The target was human proteasome subunit beta type-2.

Target sequence: MEYLIGIQGPDYVLVASDRVAASNIVQMKDDHDKMFKMSEKILLLCVGEAGDTVQFAEYIQKNVQLYKMRNGYELSPTAAANFTRRNLADCLRSRTPYHVNLLLAGYDEHEGPALYYMDYLAALAKAPFAAHGYGAFLTLSILDRYYTPTISRERAVELLRKCLEELQKRFILNLPTFSVRIIDKNGIHDLDNISFPKQGS

Starting minibinder sequence: PSEEERRRRALERIAREMEPIIAQMFGPGSRALALRMALRYYLERYERGAYRSYEEMADEHIKDFRAFLEVFKELQ

Predicted complex (target, then binder):
Amino acid sequence: MEYLIGIQGPDYVLVASDRVAASNIVQMKDDHDKMFKMSEKILLLCVGEAGDTVQFAEYIQKNVQLYKMRNGYELSPTAAANFTRRNLADCLRSRTPYHVNLLLAGYDEHEGPALYYMDYLAALAKAPFAAHGYGAFLTLSILDRYYTPTISRERAVELLRKCLEELQKRFILNLPTFSVRIIDKNGIHDLDNISFPKQGS
Amino acid sequence: PSEEERRRRALERIAREMEPIIAQMFGPGSRALALRMALRYYLERYERGAYRSYEEMADEHIKDFRAFLEVFKELQ
């Protein structure tokens, strides 16, 4: 089971993903990063069918980097989101459809922070907060209650932790660790992981 | 009924049952995205073989969201 969540603040985007590798029920790893750096101020968070996530995310990554090499400047978060959407949509009717769900988070010099939600059917939405995974509806409702457009980074991290805590307490998801990153005008920054006691041995 | 008709009936049932739940959990500006996210999750799981029928999918969808609503109410 996989989980993605993002919160757009006034001058930053906060994102988190679980670290559990998708595998059969016999073996699970808690050290898998689901965030792919597209550029200095853009992350793509990608979950879904095993193998599809890395193949799709790396394909988008290589094209975003090629764009920078050819043009001398990076795609904006909006342009990257639309490029990603077009590619996913094209793949749906191809011989190699990708079954992935995405968040794209970035910071643009002119437009500021941006968070994009995209589902496996290539439906794209810009949103102040978004999530993928079981119980995303609950965490989104908690965010909707407490979110304000001026939310501080510290408060956003607290709210993120609260959302994940409610999921872990109320539903047995066994997602012990989340990677947390923040994107602002200065780039992509690692924050401390958010950890929970493991359920069972 | 055809599979297409069973799908349509399940989606209509979900939409009808979910409307009052979403209204209690989300402000007007957030409801459209929440509805889309909710439906996509369960339809994806159906396509990946998690349910034996569209009716089973709808039953699980509605049951889960009623539980989410109860948790949401307790946080107040």

Every structure and every effect on binding described here was computed rather than measured.

## Variant 1: M37T

Within the binder, M37T increased the predicted affinity, and this variant became the template, the design on which further replacements were made. In helix 2, methionine had packed against target Y117, A130 and L140. Threonine kept Y117 and L140 but gave up A130, while binder M18 gained contact with target F137. The shorter side chain may have let the binder settle more comfortably on this surface.

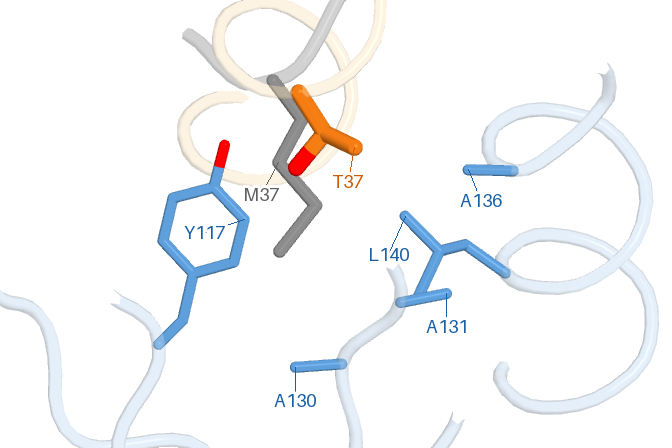
M37T, with the old side chain in gray, the new one in orange and target residues, including Y117, A130 and L140, in blue. Here and below, any dashes link polar atoms that lie close in one sampled model; the text counts only contacts that most of the models share.

## Variant 2: S30R and E44Q

S30R and E44Q, both in helix 2, rendered the binder slightly more potent in predicted binding and were carried forward. Serine had hydrogen-bonded to target D144, whereas arginine formed a salt bridge with that acid and reached target F129. Glutamine preserved the glutamate's hydrogen bond to target N101 and its packing against target Y120, adding a backbone hydrogen bond with the latter. Either replacement could have supplied the small gain.

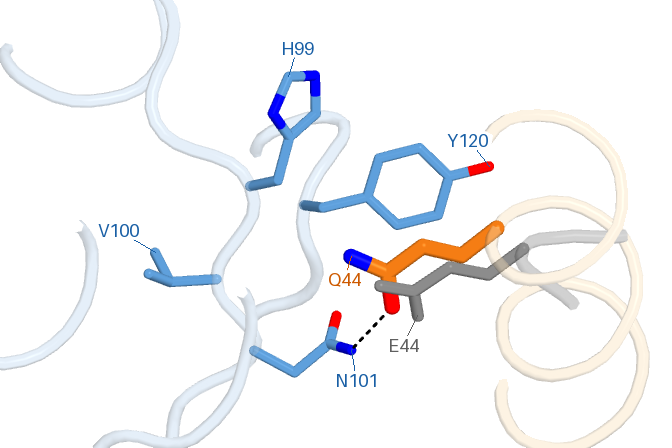
E44Q beside target H99, V100, N101 and Y120.

## Variant 3: Y41N and Q76E

For the modelled complex, Y41N with Q76E was a strongly affinity-reducing change, and the template was retained. The helix 2 tyrosine had rested on target G133 and Y134, which the smaller asparagine only grazed. At the binder's C terminus, E76 gained a backbone hydrogen bond to target Y146. Losing the aromatic packing seemed the likelier cause, although neither replacement was tested alone.

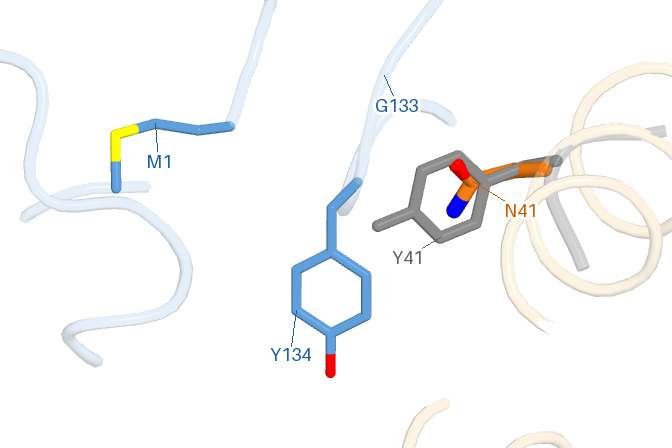
Y41N beside target M1, G133 and Y134.

## Variant 4: A34F and V71N

Introduced together, A34F and V71N severely compromised the predicted affinity and were discarded. In helix 2, alanine had sat against target F137, but phenylalanine met target F129 and L140 instead, and binder I22, M25 and F26 all lost contact with F137. In helix 3, asparagine kept the valine's contacts with target L138 and R170 and hydrogen-bonded to R170, but lost target F171. Added bulk may have disturbed the fit around F137, or a polar amide may have suited a largely nonpolar patch poorly.

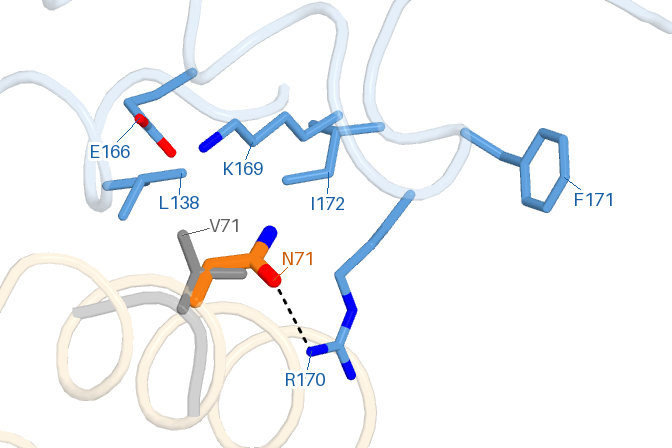
V71N among target residues including L138, R170 and F171.

## Variant 5: R48Y and D64E

Were the binder to take on R48Y and D64E, the predicted result would be a large loss of binding, so neither was kept. In helix 2, arginine had formed a salt bridge with target E49, while the uncharged tyrosine lay against target H99 instead. In helix 3, glutamate preserved the aspartate's hydrogen bond and packing with target Y134, but binder A67 and V71 lost contact with target F171. The missing charge pair was a plausible cause, though the longer acid might also have shifted helix 3.

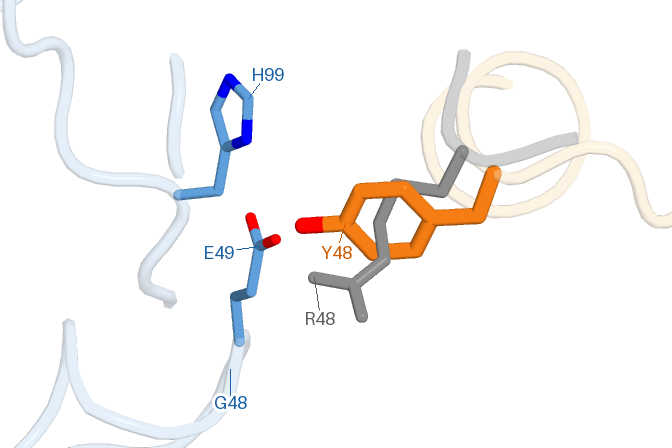
R48Y beside target G48, E49 and H99.

## Variant 6: L35I

Within the binder, L35I did not appreciably alter the predicted affinity and was not adopted. This helix 2 leucine had no consistent contact with the target, and isoleucine only brushed target F137. Exchanging similar hydrophobic residues at the margin of the interface apparently mattered little.

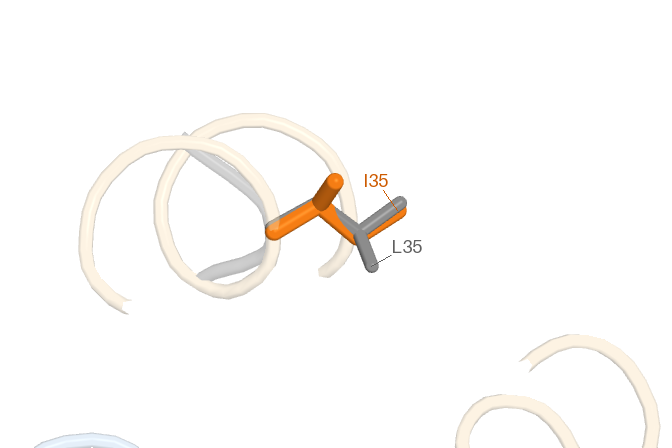
L35I, with no target residue near enough to be drawn.

## Variant 7: F72Y

F72Y left the binder about equally potent in predicted binding, and the template kept its phenylalanine. From helix 3, either residue packed against target S141 and R145 and made a backbone hydrogen bond to R145. The added hydroxyl found no evident partner, suggesting that the shared ring and backbone did the work.

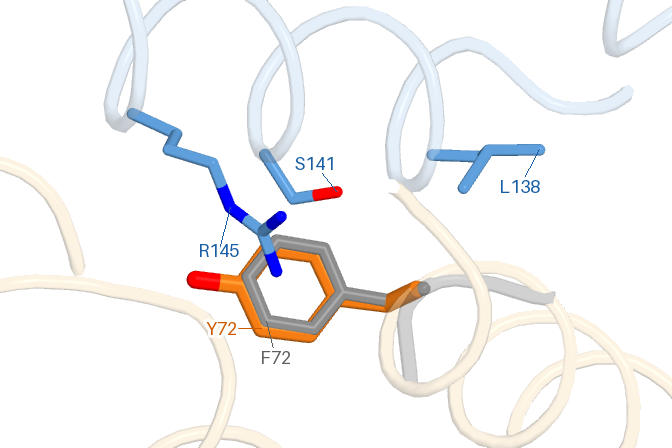
F72Y beside target L138, S141 and R145.

## Variant 8: T37M

For the modelled complex, the reversion T37M was an affinity-reducing change, so threonine stayed. Methionine again reached target A130 in addition to Y117 and L140. However, binder R36 lost its packing against target Y117 and A123, and binder Q44 lost its backbone hydrogen bond to target Y120. Together with variant 1, this suggested that the longer side chain gained its extra contact at the expense of the surrounding fit.

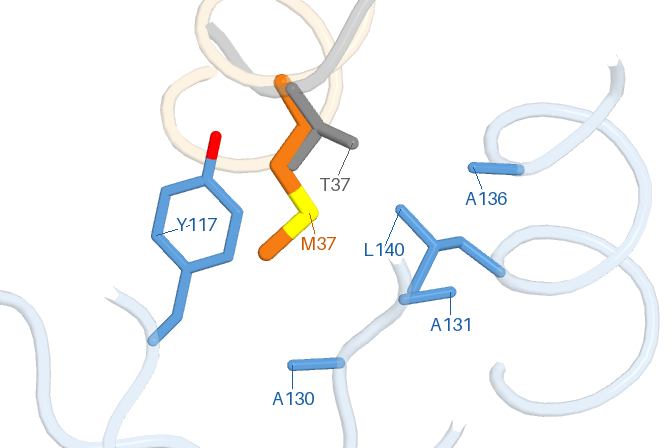
T37M among target residues including Y117, A130 and L140.

## Variant 9: R40V

Introduced into the binder, R40V gave a slightly improved predicted affinity and joined the template. The helix 2 arginine had touched target D119, Y120 and L121, forming a salt bridge with D119. Valine still packed against D119 and Y120, and binder R36, one turn away, took over the salt bridge while leaving target A123. This handover probably explained why removing a charged contact carried no net cost.

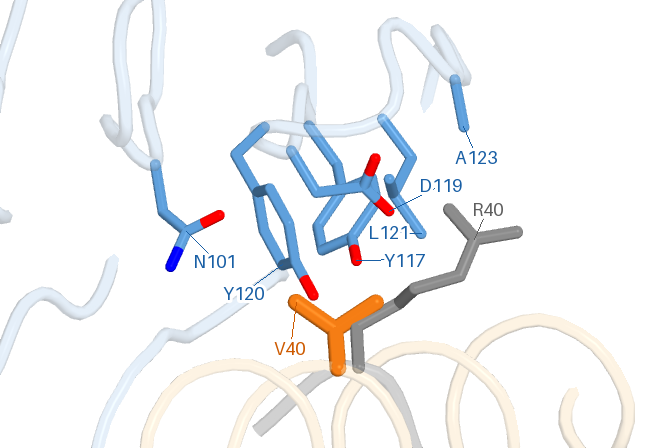
R40V among target residues including D119, Y120 and L121.

## Variant 10: L35I

Were the updated template to take on L35I, the expected result would be essentially no change in binding, and leucine was retained. This time leucine lightly touched target F137, while isoleucine had no lasting target contact. Such a marginal contact seemed to contribute little with either isomer.

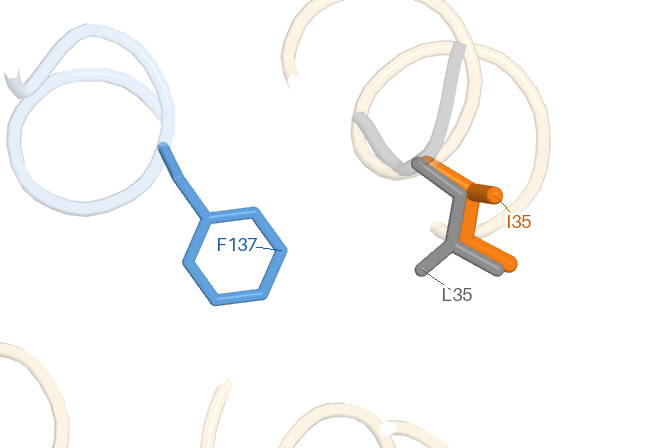
L35I near target F137.

## Variant 11: A67I

Within the binder, A67I left the computed affinity about the same and was not carried forward. In helix 3, alanine had scarcely reached target F171, whereas isoleucine packed against it. Meanwhile, binder V71 lost its own contact with F171, and binder M25 lost target L138. The larger side chain appeared to redistribute packing without adding to it overall.

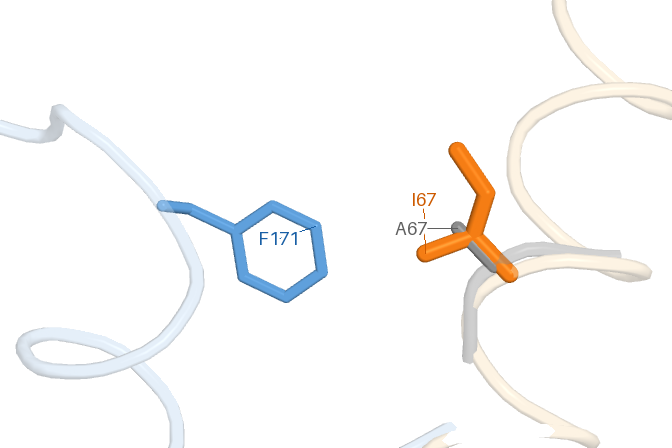
A67I beside target F171.

## Variant 12: I21L and R30W

I21L and R30W rendered the binder less potent in predicted binding, and the template stood. In helix 1, leucine lost the isoleucine's faint contact with target F137. Tryptophan kept the arginine's packing against target F129 and D144 and spread onto P128 and L140, but could not form the salt bridge with D144. Charge pairing may have been worth more here than broader coverage, although a contribution from I21L could not be excluded.

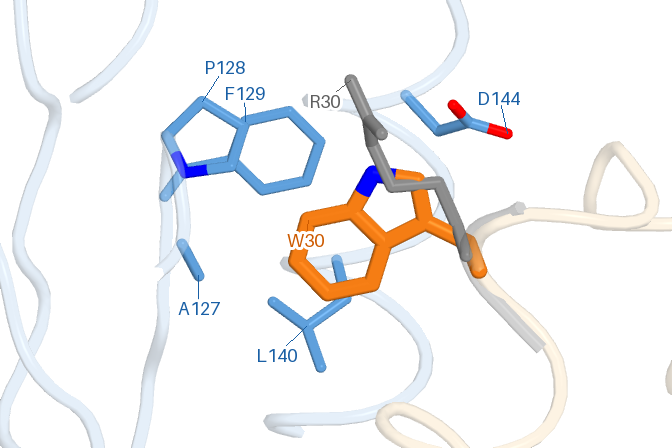
R30W among target residues including P128, F129, L140 and D144.

## Variant 13: I22A and F65A

For the modelled complex, I22A with F65A was an affinity-enhancing change, and both entered the template. Isoleucine in helix 1 and phenylalanine in helix 3 had each pressed against target F137, which the alanines hardly reached. Binder L35 now packed against that ring, and binder R36 exchanged target Y117 for A123. Relief of crowding around F137 was one possible reading, but the contacts alone did not explain the gain or assign it to either replacement.

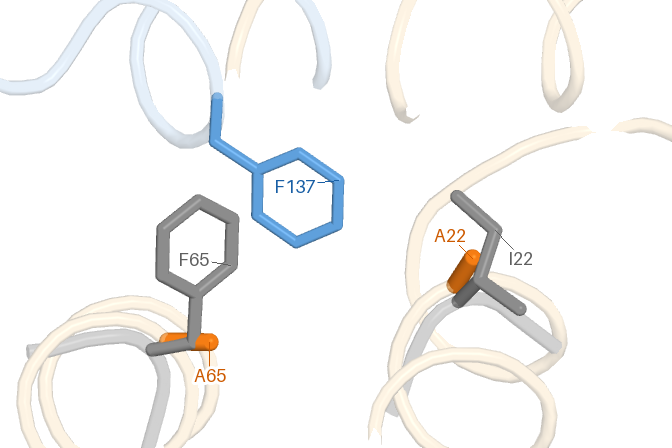
I22A and F65A around target F137.

## Variant 14: F26E and R36V

Introduced together, F26E and R36V greatly compromised the predicted affinity and were rejected. From the loop after helix 1, binder F26 had covered target F137, L140, S141 and D144, while R36 in helix 2 had supplied the salt bridge to target D119. The variant could not be placed reliably on the target, so its new contacts were unknown. Putting an acid near D144, removing hydrophobic cover and depriving D119 of its partner could each have contributed.

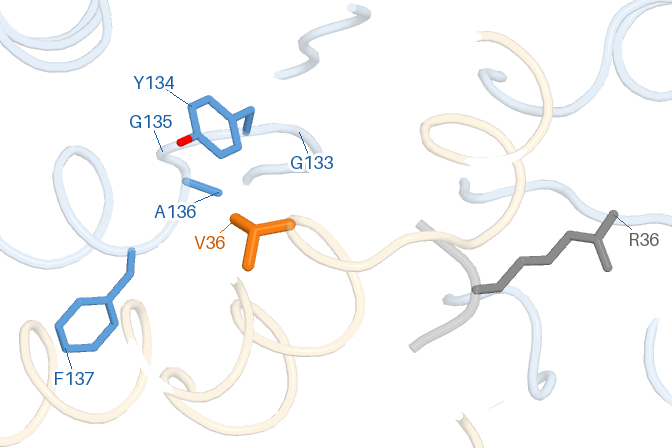
R36V, with the old binder laid onto the new pose, near target residues including Y134 and F137.

## The final design and its lessons

The best design was variant 13, which carried I22A, S30R, M37T, R40V, E44Q and F65A. Its interface was modelled with confidence, and its predicted binding was far better than that of the starting design.

Final sequence: PSEEERRRRALERIAREMEPIAAQMFGPGRRALALRTALVYYLQRYERGAYRSYEEMADEHIKDARAFLEVFKELQ

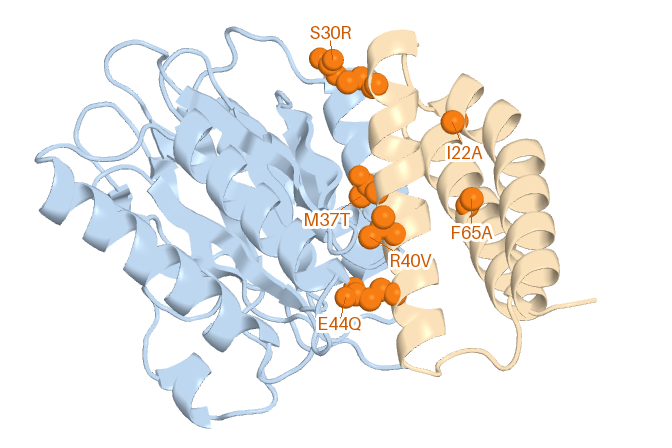
The whole final complex, with the target in pale blue, the binder in pale orange and side chains that differ from the start as orange spheres.

The predictions favored a hydrophobic but apparently uncrowded pocket for target F137, lined by binder M18, I21, M25, F26, L35 and F68 and the small A34 and A38, with alanines nearby at 22 and 65. On the binder's helix 2, they favored compact threonine at 37 against target Y117 and L140 and, slightly, valine at 40. The preferred designs also kept aromatic Y41 against target G133 and Y134, nonpolar V71 against target L138 and F171, and an aromatic ring at 72, where phenylalanine and tyrosine served about equally.

Around this core, the favored binder met target charges with opposite ones: binder R30 with target D144, R36 with D119, R48 with E49, and E74 with R170. Binder Q44 added hydrogen bonds to target H99, N101 and Y120. The predictions disfavored methionine at binder position 37 and, on the less certain evidence of paired replacements, bulk at 34, a polar residue at 71, loss of the rings at 26 or 41, and removal of an arginine when no neighbor took over its salt bridge.